# Exploring a nanobody interface with a Variovorax DUF2384 protein

The starting design is a 114-residue nanobody with no reliably predicted position on its target, a DUF2384 domain-containing protein from Variovorax. All structures and binding outcomes here are predictions, with no experimental measurement behind them.

Target, possibly one domain of the protein: MDQAPTQRPLHDPAGQGTADHRRLAQQLCDVVDGREILSPAKFIEMVGMDLDSFASNAHVHRSTVIRAPGAESIQSHIRTSLQVLAAVTTVSGGALKSAVFWYRNEPLAPFNYKTAESLVAEGRAADVLNLLESYQAGFVG

Starting nanobody: QVQLVETGGGLVQPGGSLRLSCTASGFSILLYSMTWYRQAPGKQRELVAVISGLVGTTNYTDSVRGRFTISRDNTKNMVYLQMNSLKPEDTAVYYCNVISLNSWGQGTQVTVSS

The two are predicted to dock like this:
């Protein structure tokens, strides 16, 4: 299956059923020291958060975000956050703005009313993805 | 864009029942927690009932627990409030709300009076 020539986002292992993830990842691409990375600054702007909150969610000091944005802990955090955001847009059929509002604000009853953002920060993105996945085939607008 | 329209209000005698409906458009109610609030004259809006996004877990304020039931139909994009054993203190304008989008309808009047 040939969707697009050439450019692939950083480490897209599936490429299947994740077109929203690829589009989001492409929006965050930056080149630092000759390497493509997912930009924390662009992610912060996309989600509407601040540097301290991002650093807290990624479990790094804010200086690490500034000086080593390509660090694996930061890159892994952005990738998993994007996976959840992409899944939300798929389930809702909605725009990124609505997905971001859900991600940050919707209290999830099965997880003691924590938000998806909080769960991702706790290393529980898989729980959020499993929950969303059970609703993908049954979406109605 | 996002719209919520409440219907089903009216005048009813104490002990009676009413069913309120909220029709949502511009978003899917599947993902979002939906609430009913009410506001009596001269009082602040108060939470009545919540139905969570996805799973559909329900919760109620103490004064209506056991008498009111919130439900939804995701295929029709509608939320309901079944109100039984109505009391004069239930008299209020009832509003449907989407918590995470902070969006409200215009409300529907419920009056419980003999």
């Amino acid at each position: 299956m040939d969707q697009a020539p050439t450019q692939r986002p950083l480490h897209d292992p599936a490429g299947q059923g994740t077109a929203d993830h690829r589009r989001l990842a492409q929006q965050l691409c930056d080149v630092v020291d000759g390497r493509e990375i997912l930009s924390p600054a662009k992610f912060i702007e996309m989600v509407g958060m601040d540097l301290d909150s991002f650093a807290s969610n990624a479990h790094v000091h804010r200086s690490t975000v500034i000086r080593a944005p390509g660090a694996e802990s930061i890159q892994s955090h952005i990738r998993t956050s994007l996976q959840v955001l992409a899944a939300v847009t798929t389930v809702s059929g909605g725009a990124l703005k609505s997905a971001v509002f859900w991600y940050r604000n919707e209290p999830l009853a099965p997880f003691n009313y924590k938000t998806a953002e909080s769960l991702v920060a706790e290393g529980r993105a898989a729980d959020v993805l499993n929950l969303l996945e059970s609703y993908q085939a049954g979406f109605v607008g | 864009q996002v719209q919520l329209v409440e219907t089903g209000g009216g005048l009813v005698q104490p002990g009676g029942s009413l069913r309120l409906s909220c029709t949502a458009s511009g978003f899917s109610i599947l993902l979002y927690s939906m609430t009913w609030y009410r506001q009596a004259p001269g009082k602040q809006r108060e939470l009545v009932a919540v139905i969570s996004g996805l799973v559909g877990t329900t919760n109620y304020t103490d004064s209506v627990r056991g008498r009111f039931t919130i439900s939804r139909d995701n295929t029709k994009n509608m939320v309901y409030l079944q109100m039984n054993s109505l009391k004069p203190e239930d008299t209020a304008v009832y509003y449907c709300n989407v918590i995470s989008l902070n969006s409200w309808g215009q409300g529907t009047q419920v009056t419980v009076s003999s």

Numbering runs sequentially along each chain, without an antibody scheme. Every swap is in the nanobody's binding loops (CDRs), and each variant is built on, and compared with, the best design so far.

## Leu31 to Val and Val55 to Gly

Swapping Leu31 to Val in CDR1 and Val55 to Gly in CDR2 gives a variant that ranks lower. Both remove hydrophobic bulk, but neither design docks convincingly, so contacts cannot explain the difference. The starting design stays.

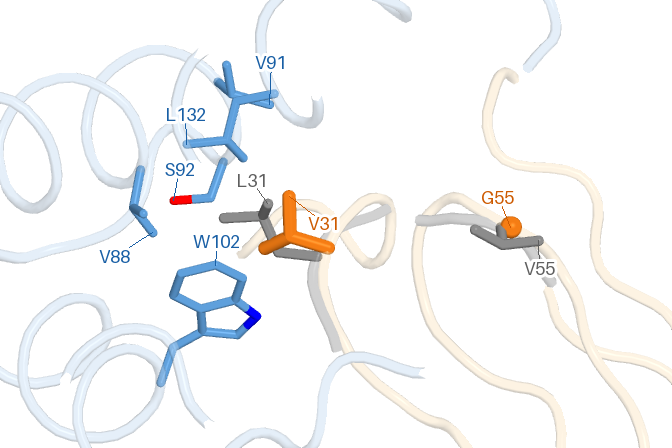
Leu31 to Val and Val55 to Gly near target Val88, Trp102 and Leu132, with the old nanobody laid onto the new pose, old side chains gray, new ones orange and target residues blue. Only one of the repeated predictions is pictured each time, with dashes for its possible hydrogen bonds; some don't hold up in repeat predictions, and the text doesn't count them.

## Leu30 to Ile

With Leu30 to Ile in CDR1, the design ranks higher. A credible pose emerges, in which Ile30 rests against target Tyr135. The swap moves a branch closer to the backbone, which may suit packing on that ring. Ile30 is kept.

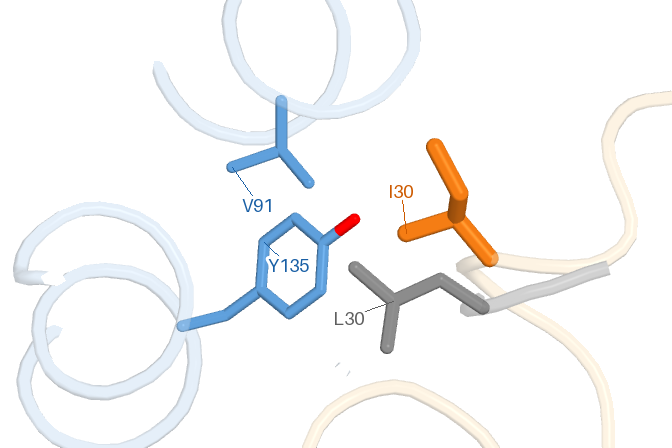
Leu30 to Ile beside target Val91 and Tyr135.

## Leu31 to Pro and Val55 to Ile

Combining Leu31 to Pro with Val55 to Ile ranks far lower, and the pose becomes uncertain again. Leu31 had lain against target Val88, Ser92 and Trp102, with a backbone hydrogen bond to Trp102, while Val55 only grazed target Leu131 and Gly141. Disturbing the better-seated leucine is a plausible cause, though the swaps cannot be separated. Both are dropped.

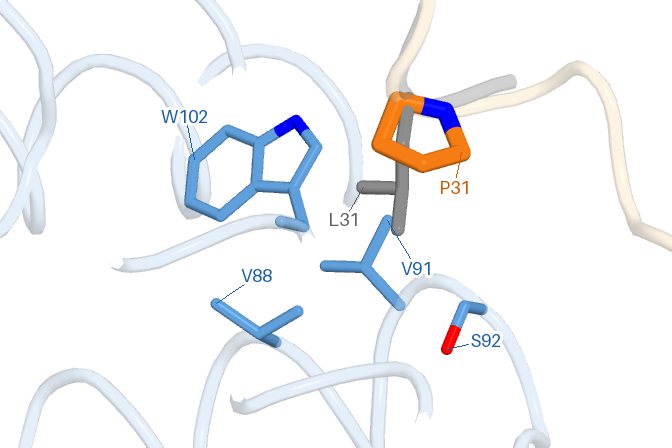
Leu31 to Pro, laid onto the earlier pose, near target Val88, Val91, Ser92 and Trp102.

## Ser52 to Asp

Ser52 to Asp in CDR2 is predicted to bind more tightly and is carried forward. Serine had no lasting target contact, and aspartate merely brushes target Ala109, too little to explain the gain.

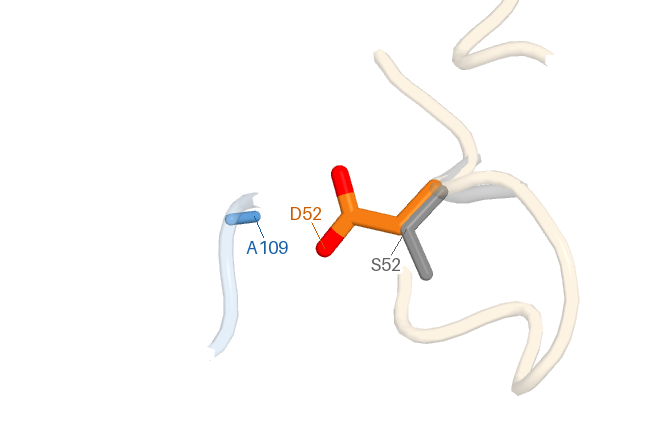
Ser52 to Asp beside target Ala109.

## Gly56 to Pro

Gly56 to Pro in CDR2 leaves the ranking about level. Proline restricts the backbone far more than glycine, but neither holds a contact with the target. Gly56 stays in this round.

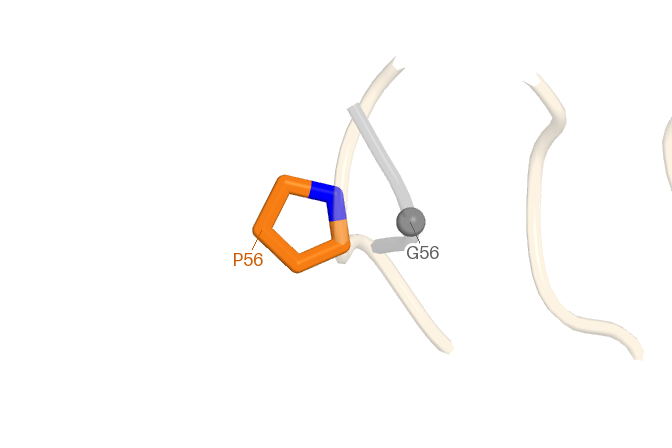
Gly56 to Pro, with no target residue close enough to draw.

## Ser28 to Thr and Gly53 to Ala

With Ser28 to Thr in CDR1 and Gly53 to Ala in CDR2, the modelled interface improves. Neither old residue engaged the target steadily. Thr28 now packs against target Ser92 and hydrogen-bonds to its backbone, while Ala53 lightly touches target Glu106.

Nanobody Ser33 also gains a hydrogen bond to Glu106, and the backbones of Leu54 and Val55 replace nanobody Asn74 in bonding to target Tyr135. The added methyl groups may help seat both loops. The pair is kept.

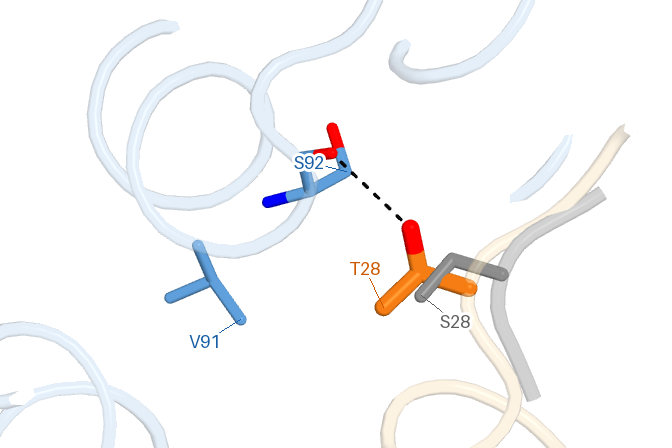
Ser28 to Thr beside target Val91 and Ser92.

## Gly56 to Pro alongside Thr28 and Ala53

In this new background, Gly56 to Pro ranks higher and is retained. Position 56 still makes no steady contact, but neighbouring Val55 now packs on target Pro110. Thr28 loses its contacts with target Ser92, and Leu54 its backbone bond to target Tyr135. The effect seems indirect and dependent on the surrounding sequence.

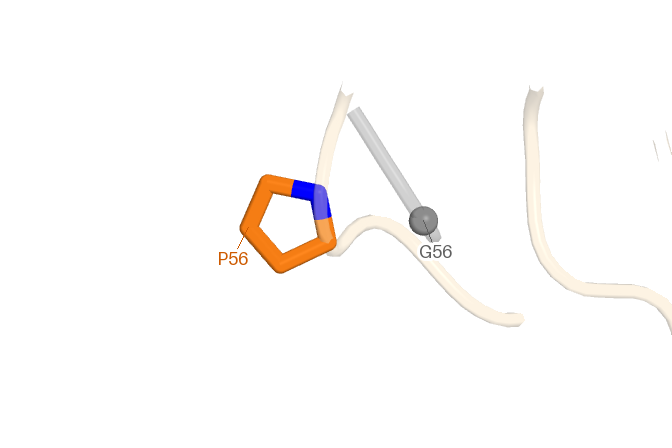
Gly56 to Pro, with no target residue within drawing range.

## Thr57 to Ser

Thr57 to Ser in CDR2 makes no appreciable difference. Neither side chain engages the target consistently, so the lost methyl probably contributes little. Thr57 remains.

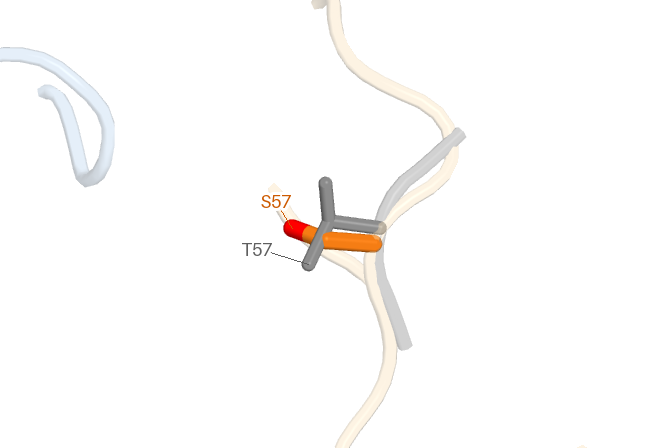
Thr57 to Ser, with no target residue near enough to show.

## Tyr32 to Asn

Tyr32 to Asn in CDR1 is predicted to bind much more weakly. Tyrosine packs against target Trp102 and Glu106, whereas asparagine offers only a hydrogen bond to Glu106. That bond apparently cannot replace a broad aromatic surface, and Tyr32 stays.

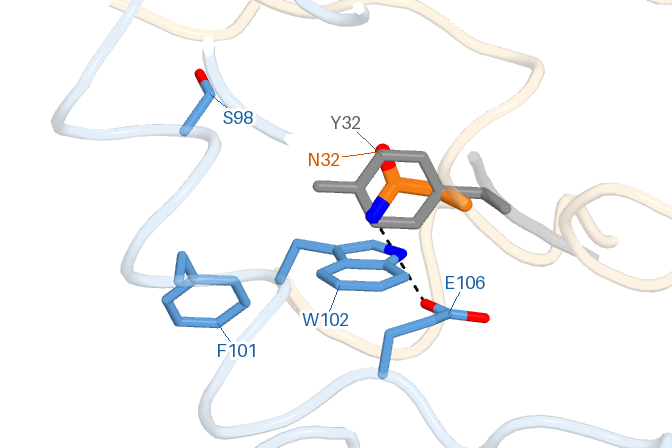
Tyr32 to Asn among target Ser98, Phe101, Trp102 and Glu106.

## Tyr32 to Phe and Leu54 to Ile

When Tyr32 to Phe accompanies Leu54 to Ile in CDR2, the modelled interface deteriorates. Phe32 keeps tyrosine's partners and adds target Phe101. Leu54 had spanned target Trp102, Leu131, Leu132 and Tyr135, but isoleucine reaches only Trp102 and Leu131. Elsewhere, Ala53 gains packing on target Glu106 and Leu31 loses target Ser92.

Leucine's shape may fit this hydrophobic patch better, although the missing tyrosine hydroxyl could also matter. Neither swap is kept.

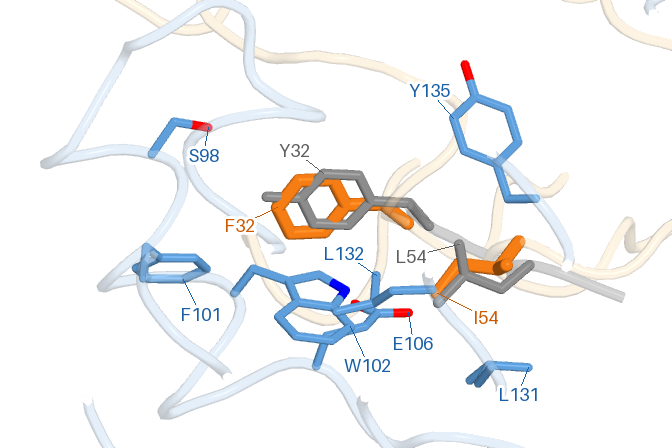
Leu54 to Ile and Tyr32 to Phe near target Phe101, Trp102, Glu106, Leu131, Leu132 and Tyr135.

## Ile99 to Lys and Ser100 to Thr

In CDR3, Ile99 to Lys plus Ser100 to Thr ranks higher, and both go forward. Position 99 has no steady contact either way. Thr100 preserves serine's packing and hydrogen bond with target Glu106 while also reaching target Phe101 and Asn105, and Ala53 settles against Glu106. Threonine's extra methyl is an appealing explanation, but lysine's share is untested.

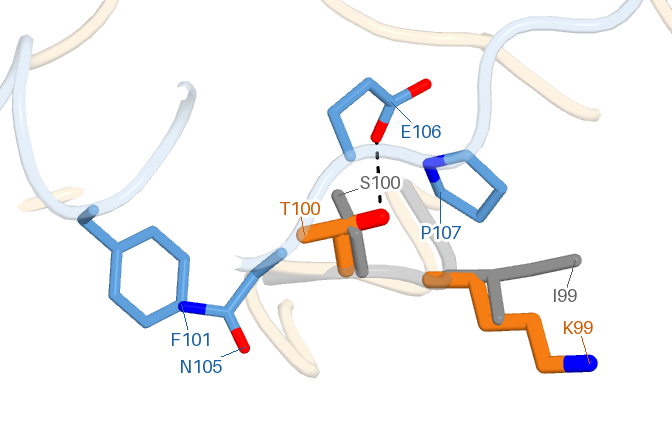
Ser100 to Thr and Ile99 to Lys near target Phe101, Asn105, Glu106 and Pro107.

## Ala53 to His

Ala53 to His ranks far lower. Alanine simply packs on target Glu106. Histidine packs on target Glu106, Leu108 and Ala109, and hydrogen-bonds to Glu106 and the backbones of target Pro107 and Ala109.

Next door, however, Leu54 loses target Trp102 and Leu132. The larger ring probably pushes CDR2 off its hydrophobic seat, a reminder to check a residue's neighbours before trusting new contacts. Ala53 is retained.

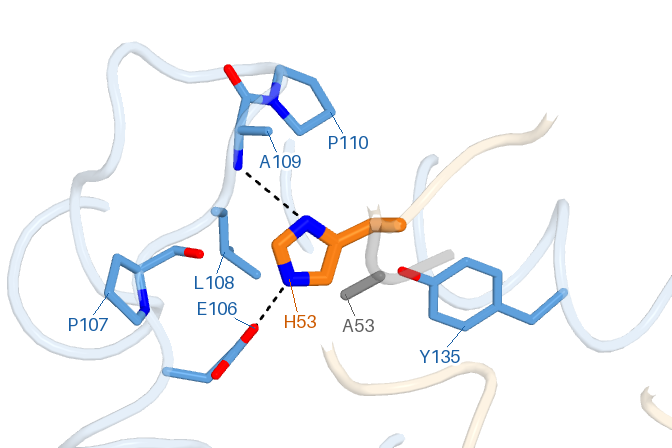
Ala53 to His beside target Glu106, Pro107, Leu108 and Ala109.

## Pro56 to Asp

Predicted binding is essentially unchanged by Pro56 to Asp. In the best design so far, proline lies against target Val140, while aspartate has no regular partner. Neither that contact nor proline's rigidity appears essential here. Pro56 stays.

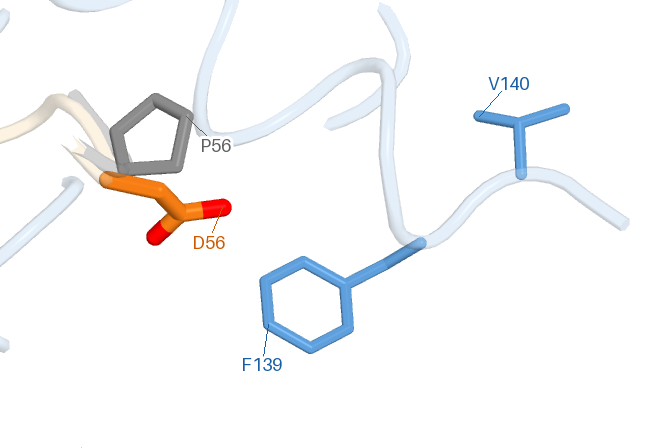
Pro56 to Asp near target Phe139 and Val140.

## Leu31 to Pro and Tyr32 to Phe

Pairing Leu31 to Pro with Tyr32 to Phe weakens predicted binding. Pro31 retains most of leucine's contacts, including the backbone bond to target Trp102, but loses target Val91. Phe32 stays on Trp102 and trades target Glu106 for Ser98.

Nanobody Ile30, Ser33 and Asn74 gain contacts, but Ala53 leaves Glu106 and Leu54 leaves Trp102. Changes in CDR1 thus seem to unsettle CDR2, and both swaps are discarded.

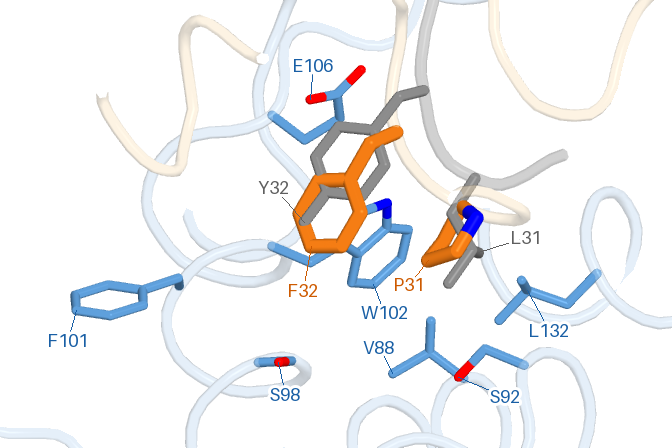
Leu31 to Pro and Tyr32 to Phe near target Val88, Ser92, Ser98, Trp102 and Glu106.

## Tyr32 to Thr

The modelled interface deteriorates sharply with Tyr32 to Thr. Threonine still packs on target Glu106 but no longer on Trp102. Like asparagine, it seems too small to bridge them, so tyrosine remains.

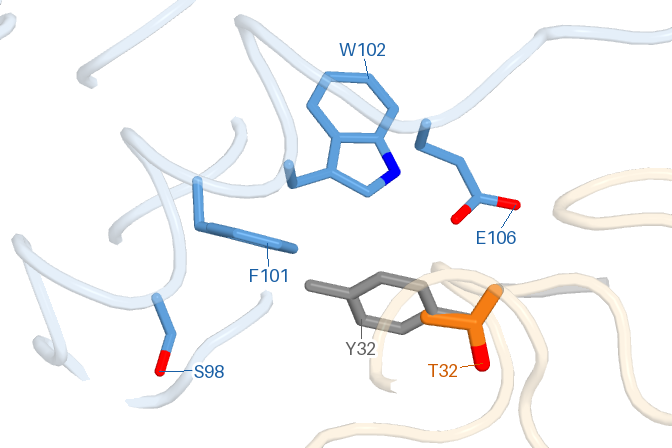
Tyr32 to Thr among target Ser98, Phe101, Trp102 and Glu106.

## Tyr32 to Phe and Ala53 to Gly

Tyr32 to Phe with Ala53 to Gly ranks much lower. Phe32 keeps both target Trp102 and Glu106, but Gly53 loses alanine's packing on Glu106, even as Ser33 gains a hydrogen bond there. The missing methyl, a looser backbone or the absent hydroxyl could each contribute. Neither swap is adopted.

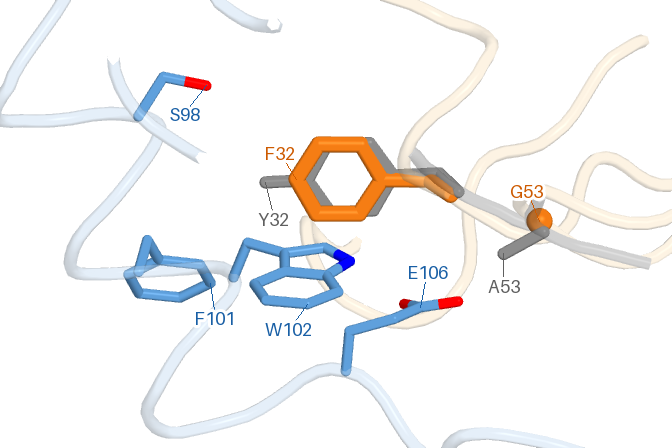
Tyr32 to Phe and Ala53 to Gly near target Phe101, Trp102 and Glu106.

## Leu31 to Ser and Ser33 to Thr

With Leu31 to Ser and Ser33 to Thr in CDR1, predicted binding is far weaker and no dependable pose remains. Leu31 had covered target Val88, Val91, Ser92 and Trp102, and Ser33's backbone had bonded to target Glu106. A small polar serine likely suits leucine's largely hydrophobic site poorly, though Thr33 may share responsibility. Both are dropped.

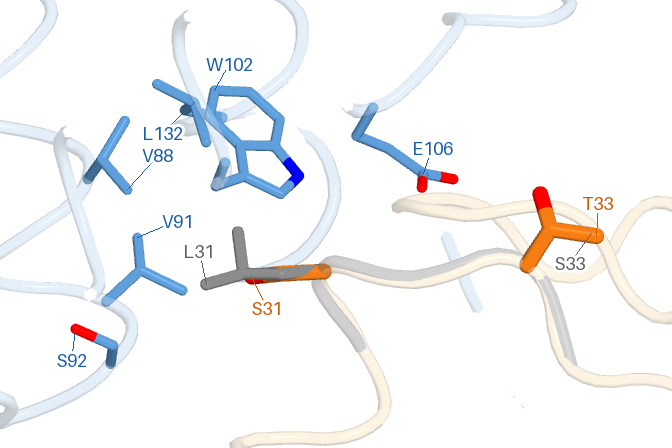
Leu31 to Ser and Ser33 to Thr, laid onto the earlier pose, near target Val88, Val91, Trp102 and Glu106.

## The final design

The overall best carries Thr28, Ile30, Asp52, Ala53, Pro56, Lys99 and Thr100. It ranks far higher than the start, and its interface is confidently predicted.

Final nanobody: QVQLVETGGGLVQPGGSLRLSCTASGFTIILYSMTWYRQAPGKQRELVAVIDALVPTTNYTDSVRGRFTISRDNTKNMVYLQMNSLKPEDTAVYYCNVKTLNSWGQGTQVTVSS

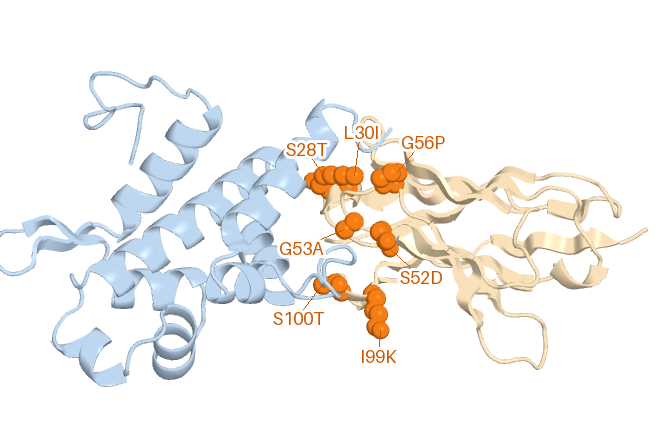
The final complex, with the target pale blue, the nanobody pale orange and side chains that differ from the start as orange spheres.

## What this target wants

The predictions favor hydrophobic cover around target Trp102 and the neighbouring helical surface. Nanobody Leu31 reaches toward target Val88 and Val91, Tyr32 bridges target Trp102 and Glu106, and Leu54 fills the patch by target Leu131, Leu132 and Tyr135. Ile30 adds packing on Tyr135, and Leu101 on target Phe101.

Around target Glu106, small residues are favored: Ala53 for packing, Ser33 for a backbone hydrogen bond and Thr100 for both packing and bonding. At the edges, Thr28 meets target Ser92, Asp52 meets target Ala109 and Val55 meets target Pro110, while positions 56 and 57 tolerate some variation.

The predictions argue most directly against small polar residues at 32 and a bulky histidine at 53. Every variant replacing Leu31 or Leu54, or carrying Phe32, also ranks lower, though each includes another swap. Extra hydrogen bonds do not appear to repay lost packing on target Trp102.